# Designing a minibinder for a Paenibacillus Rieske protein

The target is a Rieske domain-containing protein from Paenibacillus.

Target sequence: MSNQLPEANGFRIIGKVEDFTSFPASVTIDRDPYFIIQTACQEDAPQEYKLVSAICPHAGGVVRPWENELICPLHYWSFDPATGQSTNVPGEQLDCQPIQISDGQFIISAS

Starting binder: SLSKMEEAADRFLEAARKNGLAEEAEDFKKHFDAIGPGNLKLIKFQLRHFFEELSEKDQKRIKPYVDEFEKAIIELENQ

Modelled complex:
Amino acid sequence: MSNQLPEANGFRIIGKVEDFTSFPASVTIDRDPYFIIQTACQEDAPQEYKLVSAICPHAGGVVRPWENELICPLHYWSFDPATGQSTNVPGEQLDCQPIQISDGQFIISAS
Amino acid sequence: SLSKMEEAADRFLEAARKNGLAEEAEDFKKHFDAIGPGNLKLIKFQLRHFFEELSEKDQKRIKPYVDEFEKAIIELENQ
Repeated sequence: MSNQLPEANGFRIIGKVEDFTSFPASVTIDRDPYFIIQTACQEDAPQEYKLVSAICPHAGGVVRPWENELICPLHYWSFDPATGQSTNVPGEQLDCQPIQISDGQFIISAS
Repeated sequence: SLSKMEEAADRFLEAARKNGLAEEAEDFKKHFDAIGPGNLKLIKFQLRHFFEELSEKDQKRIKPYVDEFEKAIIELENQ
């Protein structure tokens, strides 16, 4: 029985939250690169997360974490690691989608 | 200072040109000029990325110039 990339009830399992020790966290889904990012939350609220594409919307470069930024090495577009919004190109952002936690695991919709 | 960082950048570029990296140096210069001197974080990223993409042989040849340039950037960040 395979346990790699298991699916259940229309969700795909990325991995245990406790295994991700720093953010942005690099993950690969269907051969495409992403980051799990931590978004701003209230002091007493559960930590919130998002899944952002690591592909720059400009020319398709692969974005890298650098000194609390996410930076594309092709033309040096930079993005906020807590929102995915560009810090030097107004109105641009990394493609973003929701991510959920179930039974201590990051999950995303299968469809 | 800004002039010290720009002088270190010029020495780095000349070293790259002399060590068989002329096309890479010109691409670096184009983007360095476009970034501008006010965005030291991006310049530092640019320099580190350039160095990391080189072969070990080229890294060894150019490392002193990369280190000098990076040091000048850091000094300017800390002014």

Every structure and every verdict on binding here comes from a computed prediction, not a measurement.

## Helix 3 and the target's strands

What happens when the binder takes the swap F45S, in helix 3?

Prediction: The mutant binds much more weakly in the model than the starting design, which remains the incumbent, or best design so far. Binder F45 rests against target R64, W66, I71, P73 and Y76. With serine, no reliable binding arrangement emerges, probably because a small polar group cannot cover this largely hydrophobic patch.

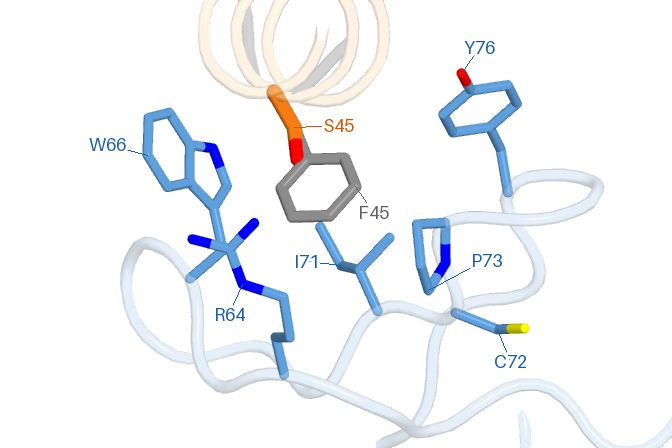
F45S laid onto the earlier pose, with the old side chain gray, the new one orange, and target R64, W66, I71, P73 and Y76 blue. Only one of the repeated predictions is pictured each time, with dashes for its possible hydrogen bonds; the discussion ignores those that don't recur across predictions.

How does a longer side chain fare there, with F45Q?

Prediction: The calculation strongly disfavors it and again cannot place the binder with confidence. Glutamine reaches farther than serine, but its polar amide seems a poor substitute for a flat, nonpolar ring.

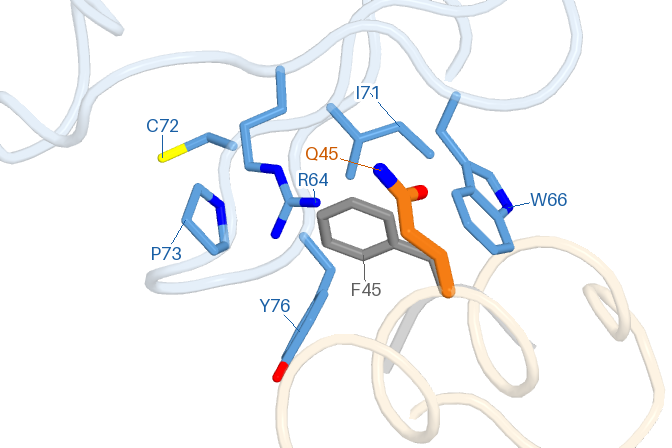
F45Q laid onto the earlier pose, among target R64, W66, I71, P73 and Y76.

What do K44V and H49Y, both in helix 3, do together?

Prediction: The modelled interface deteriorates sharply. In the incumbent, binder K44 lies against target W66 and forms a salt bridge with E67, while binder H49 hydrogen-bonds to target R64 and touches P73. The mutant has no dependable placement. Valine lacks the charge and tyrosine may be too long for the hydrogen bond, so either swap could be responsible.

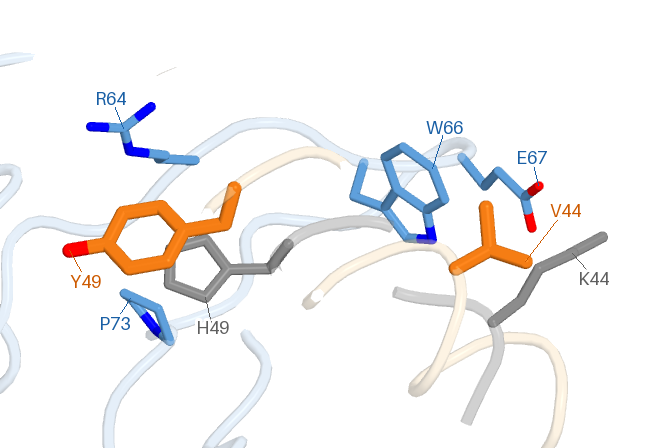
K44V and H49Y, with target R64, W66, E67 and P73.

And if the only swap is K44R?

Prediction: This mutant is predicted to bind more tightly and becomes the incumbent. Arginine keeps the salt bridge to target E67 but gives up lysine's contact with target W66. Elsewhere, binder K41 loses a backbone hydrogen bond to W66, and binder E77 is no longer near the like-charged E67. Arginine's broad charged group may pair better with glutamate, and reduced repulsion may help.

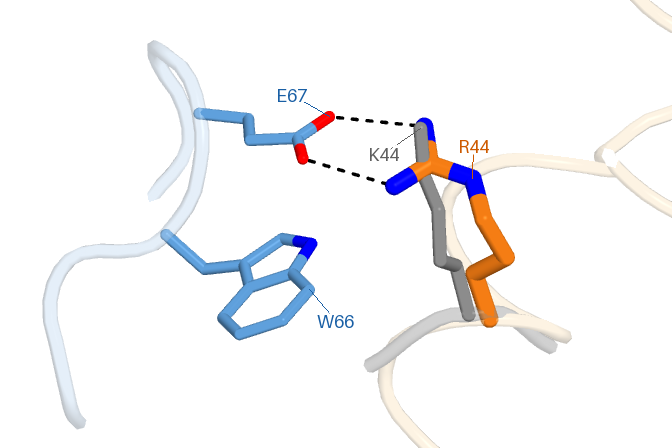
K44R beside target W66 and E67.

## Helices 2 and 3 around target W66 and Y76

What follows from H31Y in helix 2 combined with R48F in helix 3?

Prediction: The pair is disfavored by the calculation. Binder position 31 still touches target H75 and Y76, and position 48 still meets target W66. The new rings find no new partners, and the contacts do not explain the decline.

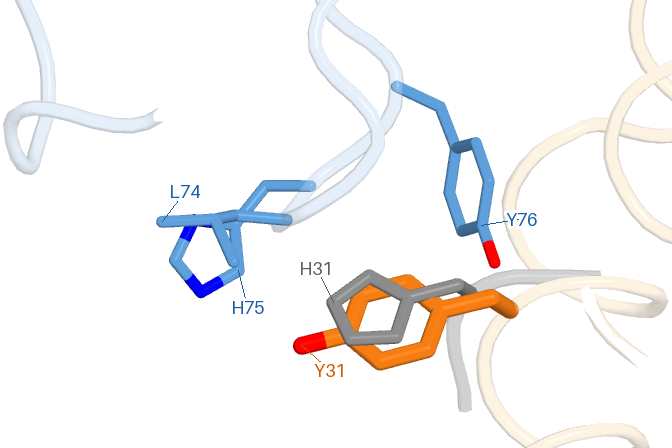
H31Y near target L74, H75 and Y76.

How does helix 3 respond to Q46W with H49Q?

Prediction: Far weaker binding is expected. Binder Q46 had leaned on target Y76, and binder H49 had engaged target R64 and P73, but the mutant's position is uncertain. Tryptophan may crowd Y76, or glutamine may fail to replace histidine's ring. Both mutants lacking H49 fare badly, though neither isolates its loss.

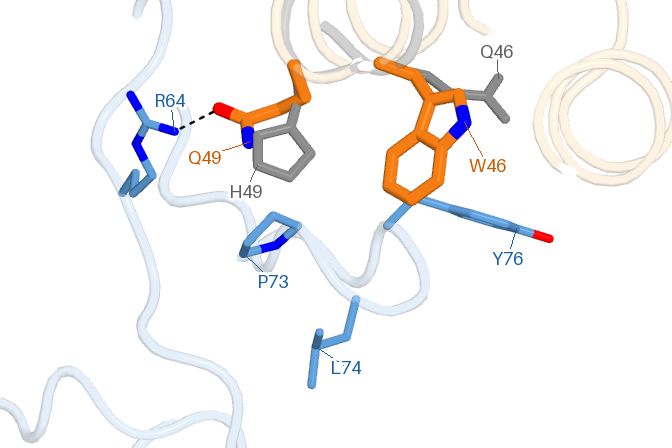
Q46W and H49Q, with target R64, P73, L74 and Y76.

What about R44H together with Q46M?

Prediction: The modelled interface deteriorates. Binder M46 touches target Y76 as glutamine did, while binder H44 trades the salt bridge to target E67 for contact with W66. Binder K41 regains its backbone hydrogen bond to W66, but binder E77 is again close to E67. This suggests that charge pairing matters more here than that bond, although methionine may share the blame.

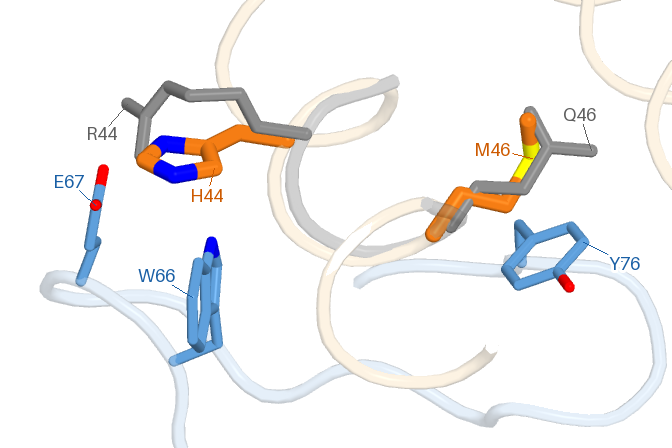
R44H and Q46M, with target W66, E67 and Y76.

What does an acidic residue in helix 2, H31D, bring?

Prediction: The mutant is predicted to bind more weakly. Histidine touched target H75 and Y76, whereas aspartate reaches only Y76. A negative charge may be costly to shield from water beside that aromatic ring.

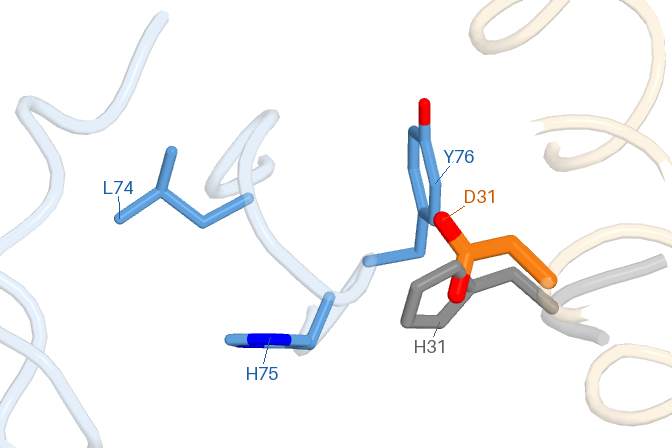
H31D alongside target L74, H75 and Y76.

How does H31N fare when paired with F50V in helix 3?

Prediction: The calculation favors this mutant, and both swaps enter the incumbent. Binder N31 keeps target Y76 and loses H75, just as aspartate did, but carries no charge. Binder F50 had no lasting target contact, while valine grazes Y76. Smaller neutral side chains may let that ring settle better, but neither swap can be credited alone.

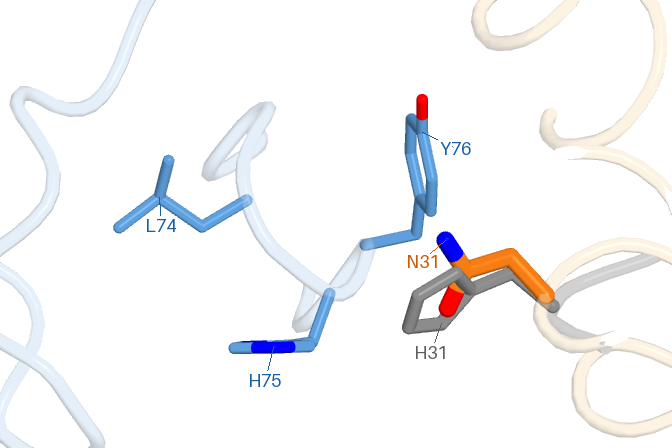
H31N alongside target L74, H75 and Y76.

What comes of two chemically modest swaps, I35V in helix 2 and F45Y in helix 3?

Prediction: The modelled interface deteriorates greatly. Binder I35 sat against target Y76, which the shorter valine hardly reaches. Binder Y45 retains target W66, I71 and Y76 but loses R64 and P73, and the hydrogen bond from binder H49 to R64 disappears. The added hydroxyl may displace R64, and looser packing at 35 may also contribute.

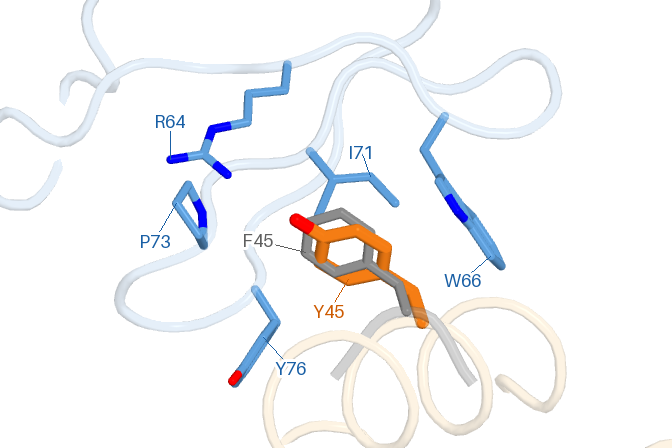
F45Y among target R64, W66, I71, P73 and Y76.

Does moving a side-chain branch, with L42I in helix 3, change anything?

Prediction: Computed binding is about the same, and the incumbent keeps leucine. Binder L42 contacts target I71 and Y76, while isoleucine meets target S78 and N88 instead. The new contacts may roughly offset the lost ones.

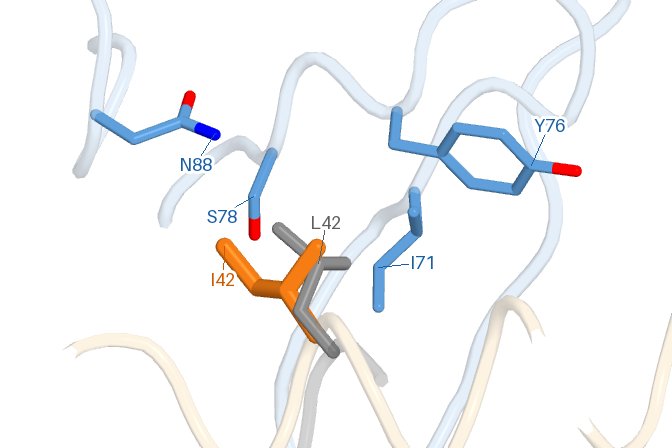
L42I with target I71, Y76, S78 and N88.

Back in helix 2, what is the effect of N31M?

Prediction: The mutant is expected to bind much more weakly. Methionine keeps asparagine's contact with target Y76 and adds H75, so the contacts alone do not explain the drop. A long, flexible, nonpolar chain may suit this spot less well than a compact amide.

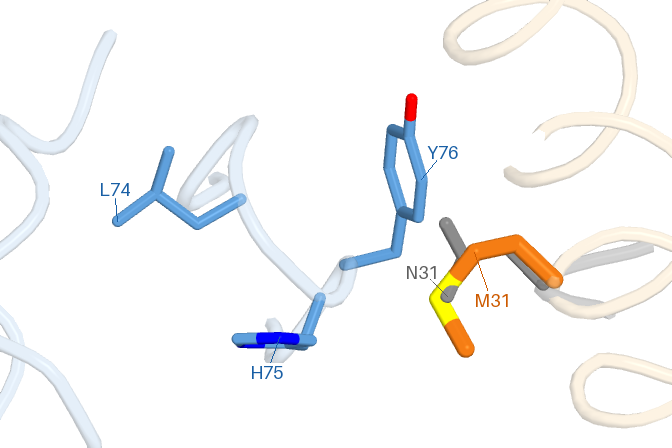
N31M near target L74, H75 and Y76.

What if helix 3 carries V50R?

Prediction: It is heavily disfavored by the calculation. Where valine only brushed target Y76, arginine hydrogen-bonds to it, but binder L42 loses its contact with that ring. The new bond may not repay the disturbed packing and the cost of accommodating a bulky charge.

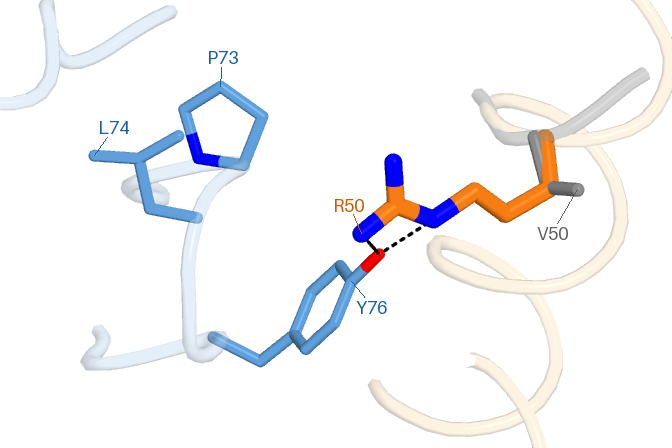
V50R with target P73, L74 and Y76.

## Along the length of helix 3

How does the design respond to E52Y?

Prediction: Weaker binding is predicted. Binder E52 forms a salt bridge with target R64, whereas tyrosine finds no stable partner on the target. Losing the charge pair is the likely cost.

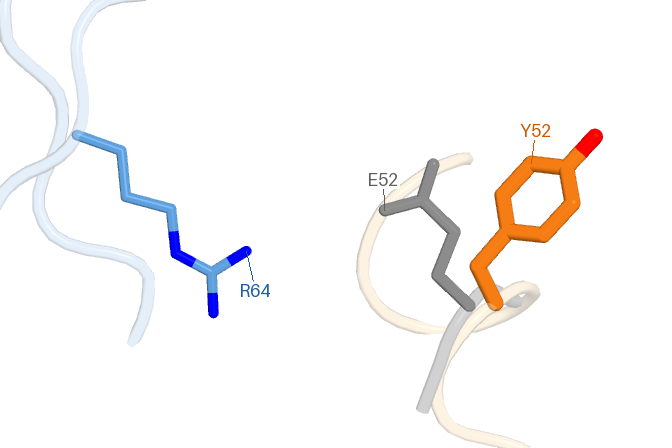
E52Y and target R64.

What happens when L42I is combined with F45L?

Prediction: The calculation strongly disfavors the pair. Binder L42 and F45 normally share target I71 and Y76, with F45 also reaching R64, W66 and P73, but the mutant cannot be reliably positioned. Since L42I alone changed little, suspicion falls on F45L. Leucine is hydrophobic, yet it probably lacks the breadth and flatness this patch needs.

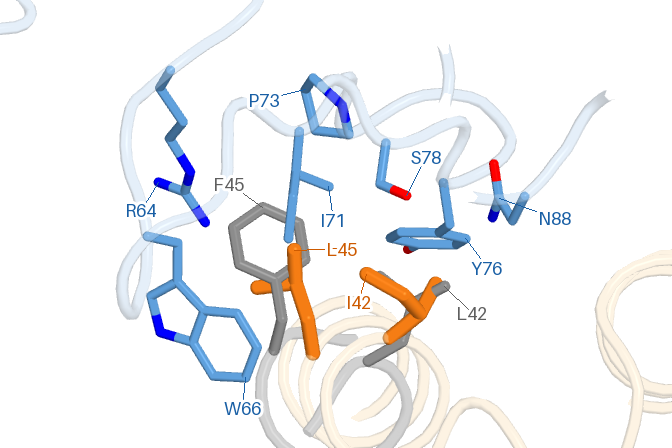
L42I and F45L, with target R64, W66, I71, P73, Y76, S78 and N88.

What do L40P and R48L do together?

Prediction: The modelled interface improves, and both swaps are carried forward. Binder position 40 has no persistent target contact before or after. Binder R48 has none in this incumbent either, while L48 lightly touches target W66. Proline may steady the start of helix 3, and leucine may be a better neighbor for tryptophan, but their effects cannot be separated.

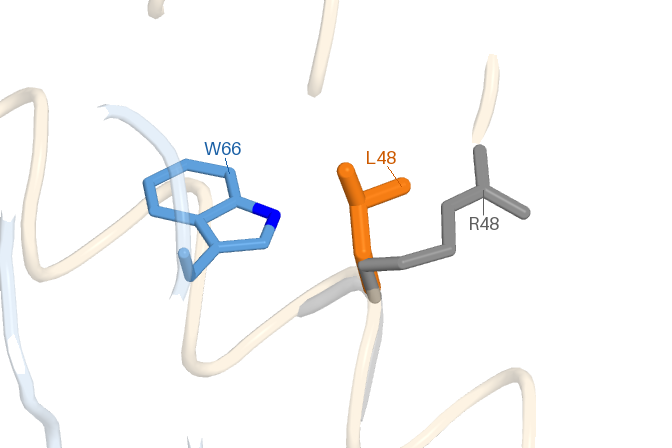
R48L beside target W66.

## Helix 4

What does the swap L76Y do in the binder's helix 4?

Prediction: Modelled binding is essentially unchanged, so the incumbent stays. Neither leucine nor tyrosine at this binder position stays in contact with the target, which fits the lack of effect.

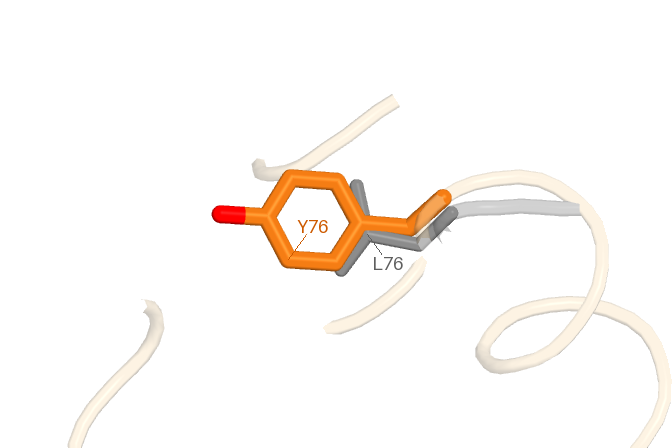
L76Y in the binder, with no target residue close enough to draw.

And a charge reversal in the same helix, E70R?

Prediction: The mutant is predicted to bind more tightly and replaces the incumbent. Neither side chain makes a sustained target contact, so direct contacts offer no explanation. Longer-range attraction to a target with excess acidic residues is one possibility.

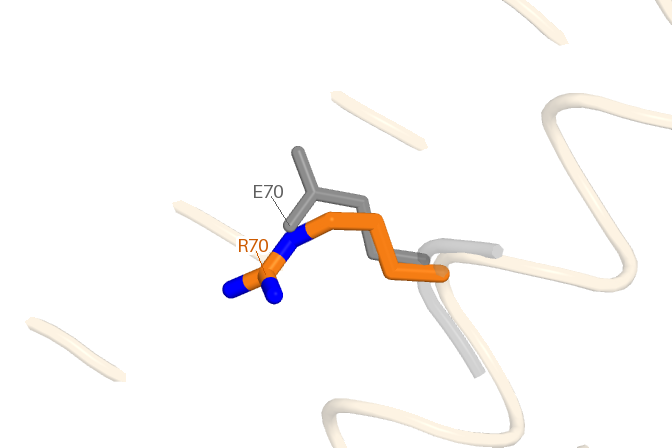
E70R in the binder, with no target residue close enough to draw.

## The interface as a whole

The best design overall carries H31N, L40P, K44R, R48L, F50V and E70R. It is predicted to bind much more tightly than the starting design, with a confidently modelled interface.

Final binder: SLSKMEEAADRFLEAARKNGLAEEAEDFKKNFDAIGPGNPKLIRFQLLHVFEELSEKDQKRIKPYVDEFRKAIIELENQ

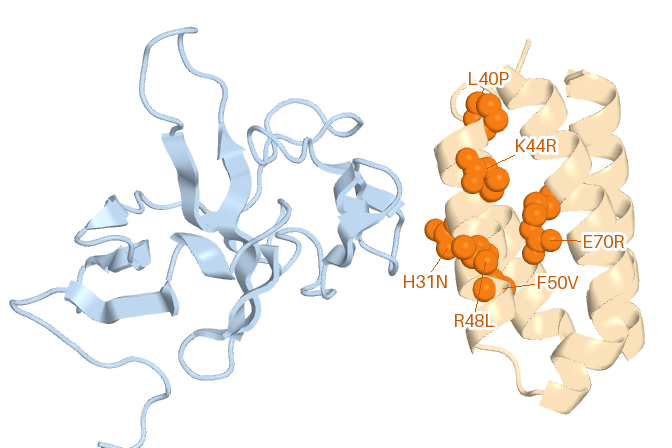
The final complex, with the target pale blue, the binder pale orange and the side chains that differ from the start as orange spheres.

The predictions favor a hydrophobic center built on binder F45, which in the final model lies against target W66, I71, P73 and Y76. Binder N31, I35, L42 and Q46 also gather around target Y76. Position 42 tolerates isoleucine, and the preferred combination at 31 and 50 is a compact neutral amide with a small hydrophobic residue.

Around that center, the favored designs offer complementary polar groups. Binder K41 pairs with target E69 and hydrogen-bonds to the backbone of E67, binder R44 pairs with target E67, and binder H49 hydrogen-bonds to target R64. Glutamate is preferred to tyrosine at binder position 52, although its salt bridge is not among the final model's contacts. Away from the contact surface, arginine is preferred to glutamate at 70.

The predictions argue against replacing binder F45, placing aspartate or methionine at 31, or putting arginine at 50. Less directly, since those swaps came in pairs, they also discourage giving up H49 or the positive charge at 44.